# Antibody variants against a bacterial plasmid stabilization system protein

The starting design was an antibody Fv modelled against a bacterial plasmid stabilization system protein, with both variable domains gathered around one target loop. All structures and binding effects described here were computed, and they remain estimates until tested experimentally.

Target sequence: MKYEFHPAALQEYAEAVEFFAQKDRHQDFIDIIESSIFRVISAPERWPVVQGEIRRYLTPKFSYAILYRVFSDRVVIAAVMSCRRDPNYWQDRLES

Starting design: VH: QITLKESGPTLVKPTQTLTLTCTVSGFSLTDYEVHWIRQPPGKALEWLGVIDGKGKTTYNAAFMSRLTITKDNSKNQVVLTMNNMDPVDTATYYCARIDVYGADDEYWGQGTLVTVSS VL: DIQMTQSPSSLSASVGDRVTITCKASQDVGAVLAWYQQKPGKAPKLLIYDADIRATGVPDRFSGSGYGTDFTFTISSLQPEDIATYFCQQSLNPPWTFGQGTKLEIK

Modelled complex:
């Protein structure tokens, strides 16, 4: 299935990569996020709904979550979120 | 250098309102979240809530009826207000900057003990 | 709320001993678990995050393991400066909850 990022999700993903680059862990982080997206788009309805139509895939490392919504023709990634932060900051991203 | 420091009264009478101020330095409150956590003497830490860079708050449901967290970005201050204090609220109160990217850049204030007693 | 249960509640050991502390979550938290050290009169210090990653500057005698509901924290060779209370924390679902702590003393 095709996928795209909400613009704010793409920006926060890029910012997280820059942060982990300072710790020399960015390649491992990218590998985890990209493999997680692949698993999401391979079986988009497999992972739990956490709010409305938003589903959460918990990454196997880094304690990140991929928050996404399934449309008829694509998956839209609403957040690439650290689980250590406030979980509510992304909630207005897919209201329009 | 990143610092957080809690300030306010150390003694509060039952039913009174507690106001604590967390003064931060070395970072912008528009870019980072600040959490409030407390620790009753000899007991586990209790997460109270968080205010994010945009000023949105999330509270622990156990406290949300009497808890307010606000901030003033220009003064580098985050303020905890807790109504109707009770002796069981006696605790050391901390403010902390938790890393929004989920790594280890985490900073705590030294804490301030608040005693609630007649 | 996700409850975090630690054992033992207190522990006395000799310098050089291997120390193990366990933490059990009431619900599956994946790997979203941290370990903190707290010395008397001080704020907590993050030692381990993501269940098994040492924070920057933390000596390699400290380690963590586990996934889901059962987690272990280990000090491979206890040092005198390791006298503290240790506790786990989950941050998968609010409210973020902490274990009651394990007080570690030197014999």
């Amino acid at each position: 299935m095709k996928y795209e990022f909400h613009p704010a999700a793409l920006q926060e993903y890029a910012e997280a990569v820059e942060f982990f680059a300072q710790k020399d862990r960015h390649q491992d982080f990218i590998d985890i996020i990209e493999s997680s997206i692949f698993r999401v788009i391979s079986a988009p309805e497999r992972w739990p709904v956490v709010q409305g139509e938003i589903r959460r895939y918990l990454t196997p490392k880094f304690s990140y979550a991929i928050l996404y919504r399934v449309f008829s023709d694509r998956v839209v990634i609403a957040a690439v979120m650290s689980c250590r932060r406030d979980p509510n900051y992304w909630q207005d991203r897919l209201e329009s | 250098q990143i610092t957080l420091k809690e300030s306010g009264p150390t003694l509060v009478k039952p039913t009174q309102t507690l106001t604590l101020t967390c003064t931060v330095s070395g970072f912008s409150l528009t870019d980072y979240e600040v959490h409030w956590i407390r620790q009753p003497p000899g007991k586990a830490l209790e997460w109270l809530g968080v205010i994010d860079g945009k000023g949105k708050t999330t509270y622990n449901a156990a406290f949300m009826s009497r808890l307010t967290i606000t901030k003033d970005n220009s003064k580098n201050q985050v303020v905890l207000t807790m109504n109707n204090m009770d002796p069981v609220d006696t605790a050391t109160y901390y403010c902390a900057r938790i890393d929004v990217y989920g790594a280890d850049d985490e900073y705590w204030g030294q804490g301030t003990l608040v005693t609630v007693s007649s | 709320d996700i409850q975090m249960t630690q054992s033992p509640s207190s522990l006395s050991a000799s310098v050089g001993d291997r120390v193990t502390i366990t933490c059990k979550a009431s619900q599956d938290v994946g790997a979203v678990l941290a370990w903190y050290q707290q010395k008397p009169g001080k704020a907590p210090k993050l030692l381990i995050y993501d269940a098994d990653i040492r924070a920057t500057g933390v000596p390699d005698r400290f380690s963590g393991s586990g996934y889901g509901t059962d987690f272990t924290f280990t000090i491979s060779s206890l040092q005198p400066e390791d006298i503290a209370t240790y506790f786990c924390q989950q941050s998968l679902n609010p409210p973020w909850t902490f274990g009651q702590g394990t007080k570690l003393e030197i014999k």

The prefixes H: and L: mark the antibody's heavy and light chains, while target residues carry none. Numbering is sequential along each chain.

The target loop from S82 to N88 lay at the centre of the interface. Its R84 was held by H:I98, L:W96, L:Y36 and a salt bridge to H:E106, while R85 paired with H:E33. On one side, CDR-H3 rested on the helix bearing A16, F19 and K23. On the other, the light chain met the strand residues R56 and L58 and the loop containing F62 and S63.

## L:I53Y

L:I53Y gave a predicted gain. In CDR-L2, the isoleucine had only grazed R25, whereas the tyrosine lay against it and formed a hydrogen bond. A flat ring with a polar tip probably suited the arginine's combination of planar surface and hydrogen-bond donors. This variant became the working design.

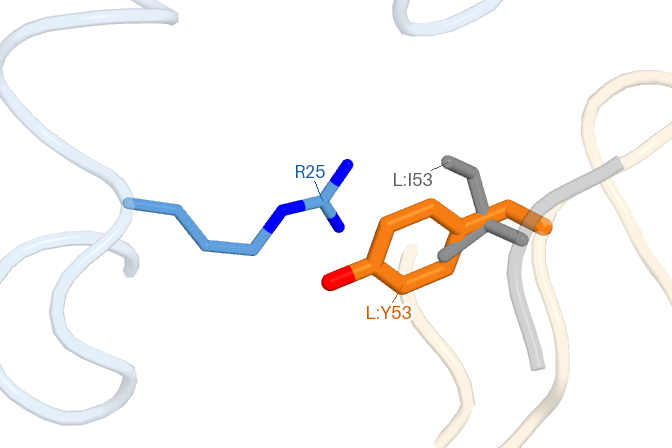
L:I53Y beside target R25, with the old side chain in gray, the new one in orange and the target in blue. Each close-up shows one of several predicted models, with close polar atoms joined by dashes; the discussion ignores those that don't recur across predictions.

## H:D52Y/L:D50L

H:D52Y/L:D50L was predicted to bind far worse and was discarded. H:D52 in CDR-H2 had sat near the like-charged D86, while L:D50 in CDR-L2 had hydrogen-bonded to S63 and the F62–S63 backbone. A leucine side chain cannot make those bonds, but the design could not be placed reliably on the target, and neither mutation could be blamed individually.

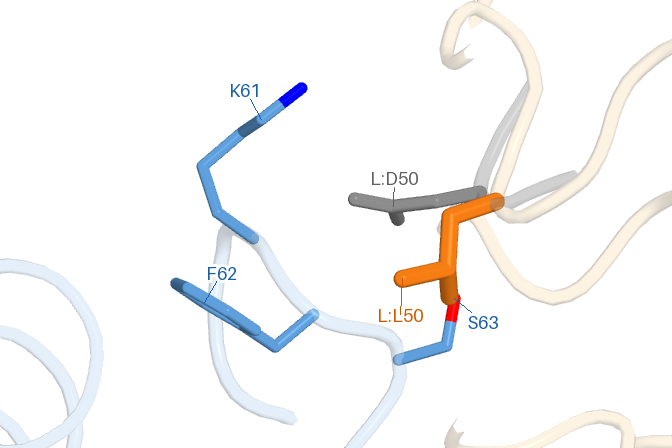
L:D50L near target K61, F62 and S63, with the variant superimposed on the earlier design's pose.

## H:D99L

A predicted loss followed H:D99L, so the aspartate stayed. This CDR-H3 residue had only brushed F19 and R84, and leucine found no lasting contact. Nearby, the backbone hydrogen bond to S82 moved from H:G102 to H:V100, and H:A103 left F19 and K23, suggesting an indirect effect through the shape of the loop.

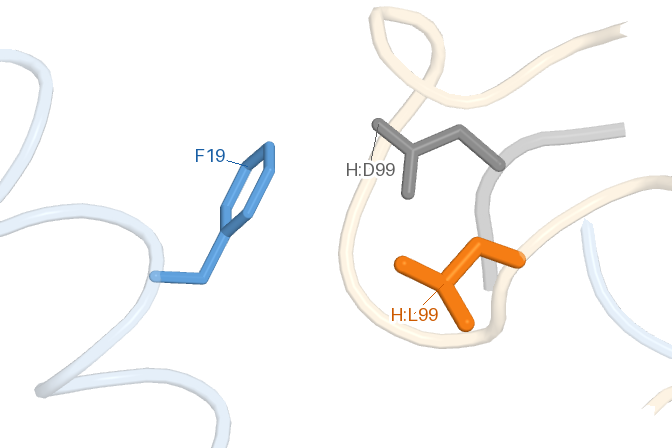
H:D99L near target F19.

## H:Y101G

H:Y101G produced a large predicted loss and was rejected. The CDR-H3 tyrosine had covered E15, A16 and F19 and made a backbone hydrogen bond to Y64. Glycine kept only glancing contacts, and the bond from H:G102 to S82 also disappeared. The ring probably anchored the loop on the helix's hydrophobic face.

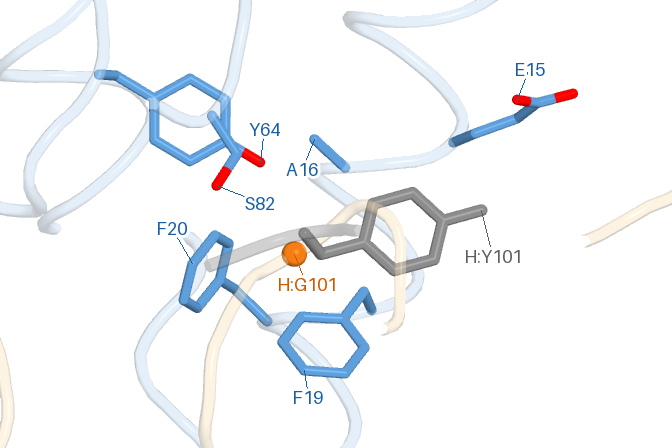
H:Y101G with target E15, A16, F19, F20, Y64 and S82.

## L:Y53Q

With L:Y53Q, the design was predicted to bind worse. Glutamine scarcely reached R25, giving up both the packing and the hydrogen bond of tyrosine, and light-chain bonds involving S63, C83 and R56 were also lost. Polarity alone was apparently no substitute for the ring, which was retained.

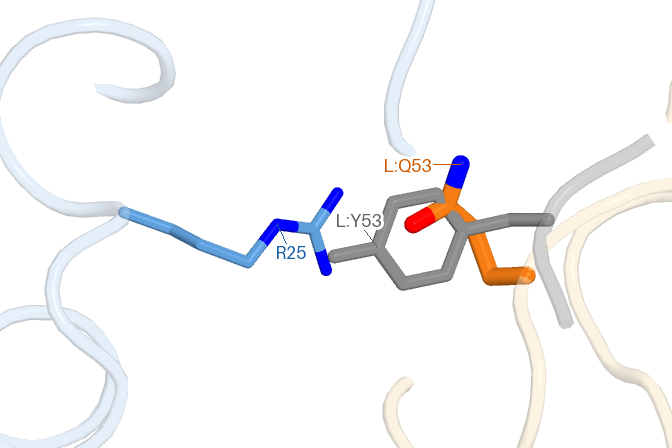
L:Y53Q beside target R25.

## H:D99G

H:D99G brought a predicted gain and entered the working design. Glycine made no stable contact in place of the aspartate's marginal ones, but H:Y101 gained a hydrogen bond to E15, H:A103 shifted from F19 and K23 to R84, and L:D50 reached K61. Leucine had also removed the charge yet fared worse, so small size or backbone freedom was the likelier explanation.

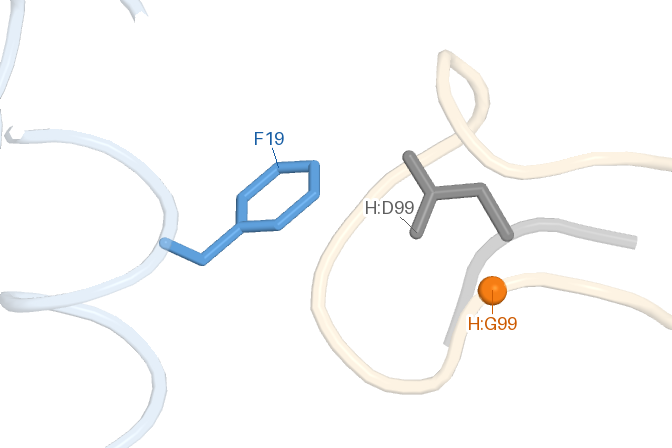
H:D99G near target F19.

## H:I98G

H:I98G was predicted to bind worse and was not kept. At the base of CDR-H3, isoleucine had pressed against R84, whereas glycine held no consistent contact. The mutation probably removed nonpolar support for the long arginine side chain.

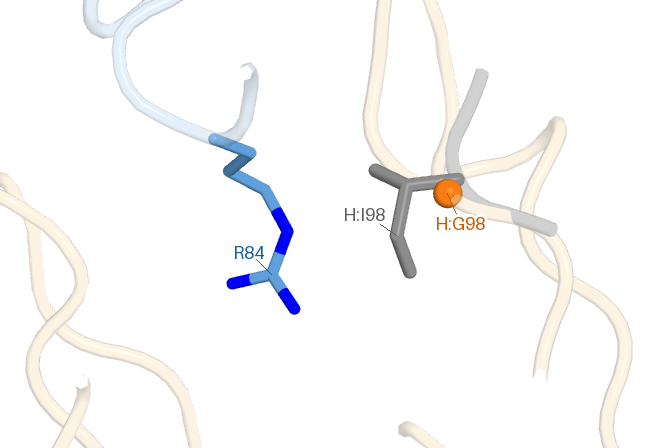
H:I98G beside target R84.

## H:Y101K/L:Q89D

The pair H:Y101K/L:Q89D caused a large predicted loss and was dropped. It replaced the ring on the target helix with a flexible cation, and a CDR-L3 glutamine that hydrogen-bonded to R84 with a shorter acid. No dependable binding geometry emerged. The result was consistent with a need for H:Y101, although the two effects could not be separated.

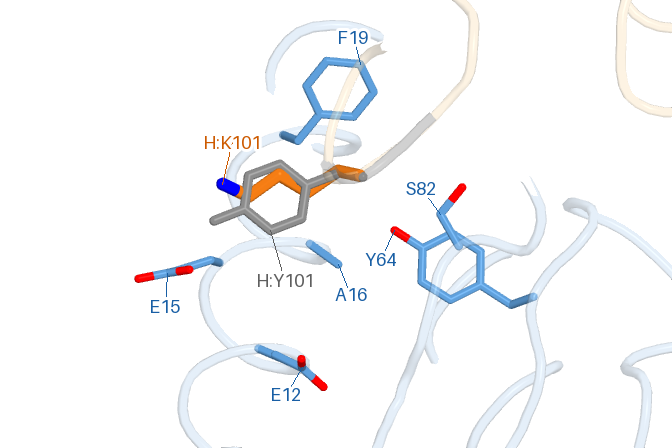
H:Y101K with target E12, E15, A16, F19, Y64 and S82.

## H:G53E

H:G53E left predicted binding essentially unchanged and was not adopted. The CDR-H2 glycine had made no regular contact, while glutamate formed a salt bridge with R85. That arginine already paired with H:E33, and another charged partner may have barely repaid the cost of shedding water.

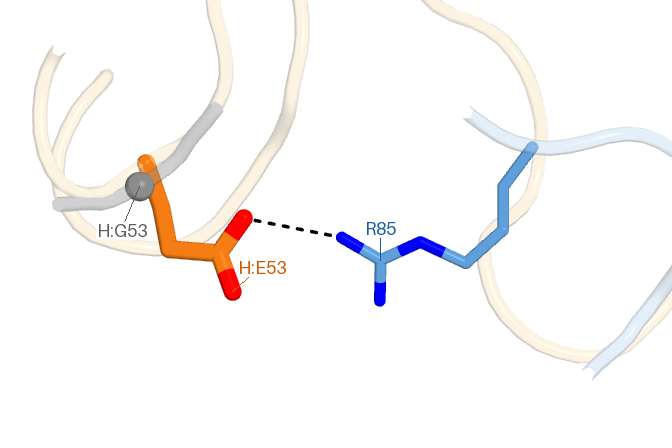
H:G53E beside target R85.

## L:Y53I/L:W96F

L:Y53I/L:W96F led to a predicted loss, and both aromatic residues were restored. Isoleucine lay against F62 instead of engaging R25. In CDR-L3, phenylalanine only skimmed C83, R84, R85 and P87, where the larger tryptophan had rested on R84. Since isoleucine had already ranked below tyrosine at L:53, the separate cost of L:W96F was uncertain.

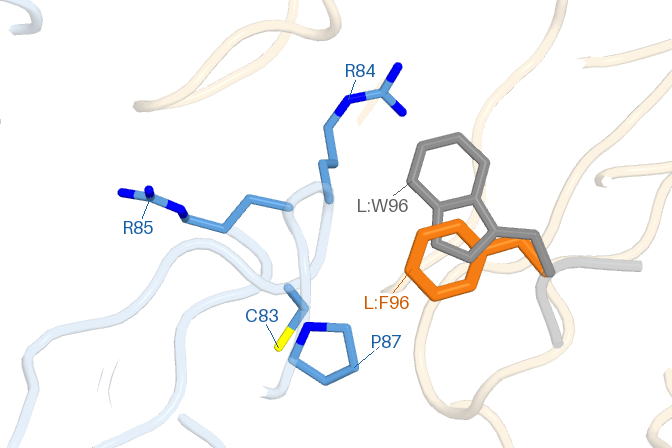
L:W96F with target C83, R84, R85 and P87.

## H:E33R/H:Y101I

The H:E33R/H:Y101I design was predicted to bind far worse and was set aside. In CDR-H1, a positive charge replaced the salt-bridge partner of R85, while CDR-H3 lost the ring covering E15, A16 and F19. Repulsion and poorer packing were both plausible, but the modelled complex was too uncertain to show new contacts.

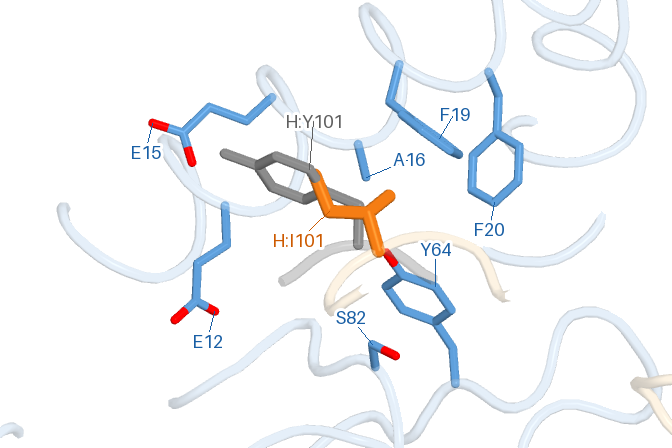
H:Y101I with target E12, E15, A16, F19, F20, Y64 and S82.

## H:V50R/L:S91Y

A large predicted loss accompanied H:V50R/L:S91Y, and neither mutation was kept. In CDR-H2, arginine extended the valine's contact with D86 to R85, bonding to its backbone. In CDR-L3, tyrosine exchanged the serine's bond to the C83 backbone for one to S63 and packed against S63, C83 and R84. These richer contacts did not explain the loss, though crowding around the central loop may have contributed.

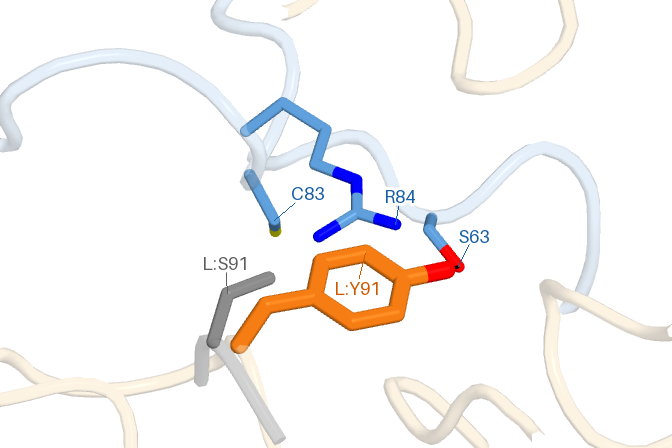
L:S91Y with target S63, C83 and R84.

## H:D52N/L:L92R

H:D52N/L:L92R was predicted to bind better and became the working design. Asparagine turned a close approach of like charges into a hydrogen bond with D86. In CDR-L3, arginine preserved the leucine's packing on L58 and added a backbone hydrogen bond to R56, despite bringing positive charges together. Relief of repulsion at D86 was a plausible contributor, but neither mutation was tested alone.

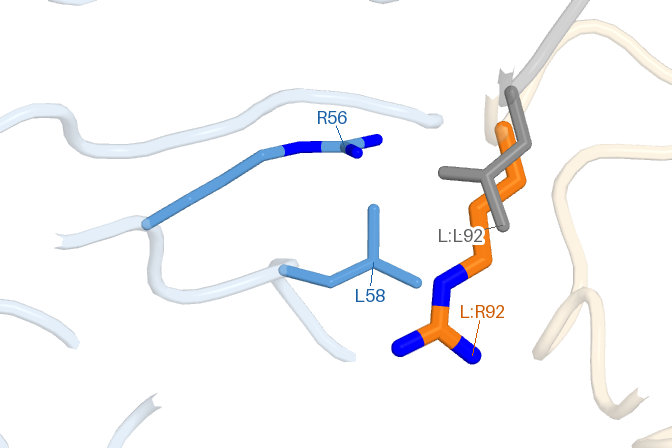
L:L92R beside target R56 and L58.

## L:Y53K/L:R92L

L:Y53K/L:R92L resulted in a predicted loss, leaving the working design unchanged. Lysine made little contact with the like-charged R25, against which tyrosine had packed. Leucine retained the backbone bond to R56 and lay against R56 and L58, so that bond did not require arginine. Loss of the ring fitted the earlier results at L:53, although either mutation could have contributed.

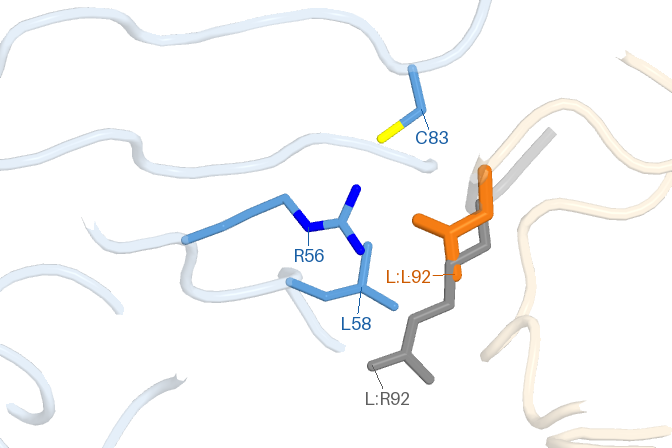
L:R92L with target R56, L58 and C83.

## L:D50Q/L:S91I

Combining L:D50Q/L:S91I gave a large predicted loss, and the pair was discarded. Glutamine kept its hold on F62 but lost the aspartate's bonds to S63 and its contact with K61. Isoleucine pressed against C83 and R84, which serine had hardly touched. Both positions had featured in earlier large losses, again in pairs, hinting that short polar side chains fitted them best.

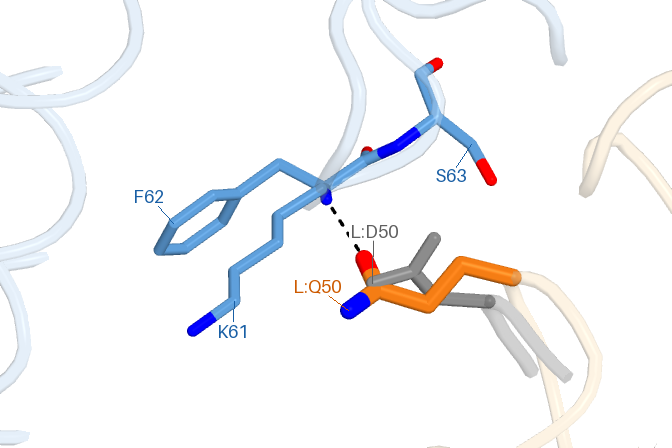
L:D50Q with target K61, F62 and S63.

## H:G53E/L:A31S

H:G53E/L:A31S yielded a predicted gain and was carried forward. Glutamate again supplied a salt bridge to R85 that glycine lacked, while serine in CDR-L1, like alanine, only brushed the loop around P60 and S63. Elsewhere, H:V100 gained a backbone bond to S82, and H:Y101 reached F20 while losing its bonds to E15 and Y64. H:G53E alone had been neutral in an earlier background, so the gain could have reflected the serine, the intervening mutations or their combination with glutamate.

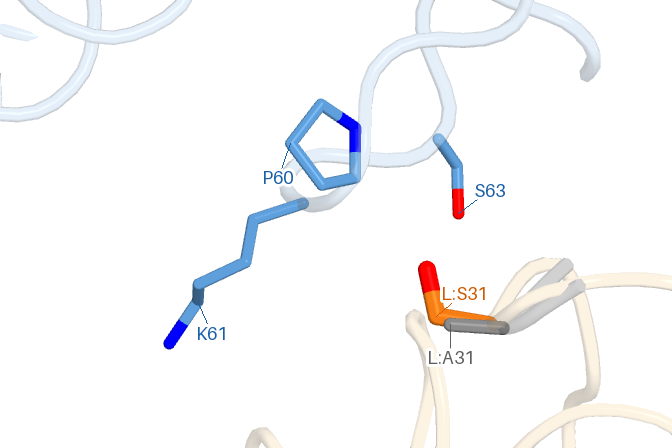
L:A31S near target P60, K61 and S63.

## The final design

The best design carried H:D52N/H:G53E/H:D99G/L:A31S/L:I53Y/L:L92R. It was predicted to bind far better than the start, and its interface was modelled with confidence.

Final design: VH: QITLKESGPTLVKPTQTLTLTCTVSGFSLTDYEVHWIRQPPGKALEWLGVINEKGKTTYNAAFMSRLTITKDNSKNQVVLTMNNMDPVDTATYYCARIGVYGADDEYWGQGTLVTVSS VL: DIQMTQSPSSLSASVGDRVTITCKASQDVGSVLAWYQQKPGKAPKLLIYDADYRATGVPDRFSGSGYGTDFTFTISSLQPEDIATYFCQQSRNPPWTFGQGTKLEIK

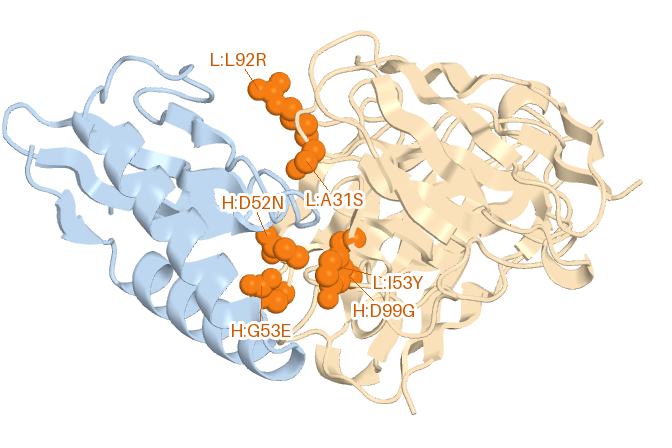
The final complex, with the target in pale blue, the antibody in pale orange and side chains that differ from the start as orange spheres.

## What the predictions favored

The predictions favored a binder that surrounded R84 and R85 with acidic partners, H:E33 and H:E106, and nonpolar support from H:I98 and probably L:W96. Tyrosines served the flanking helical surfaces, with H:Y101 over A16 and F19 and L:Y53 against R25. Glycine was preferred at H:99, apparently for the loop shape it allowed. Paired mutations gave more tentative support to a neutral amide at H:52 beside D86 and an aspartate at L:50 against F62 and S63.

The changes to avoid were removing either tyrosine ring, truncating H:I98 and placing leucine at H:99. Charge reversal at H:33 and bulky residues at H:50 or L:91 also appeared only in designs with large predicted losses. Added contacts alone did not ensure a predicted gain, and this target seemed to favor side chains matched to each site in both size and charge.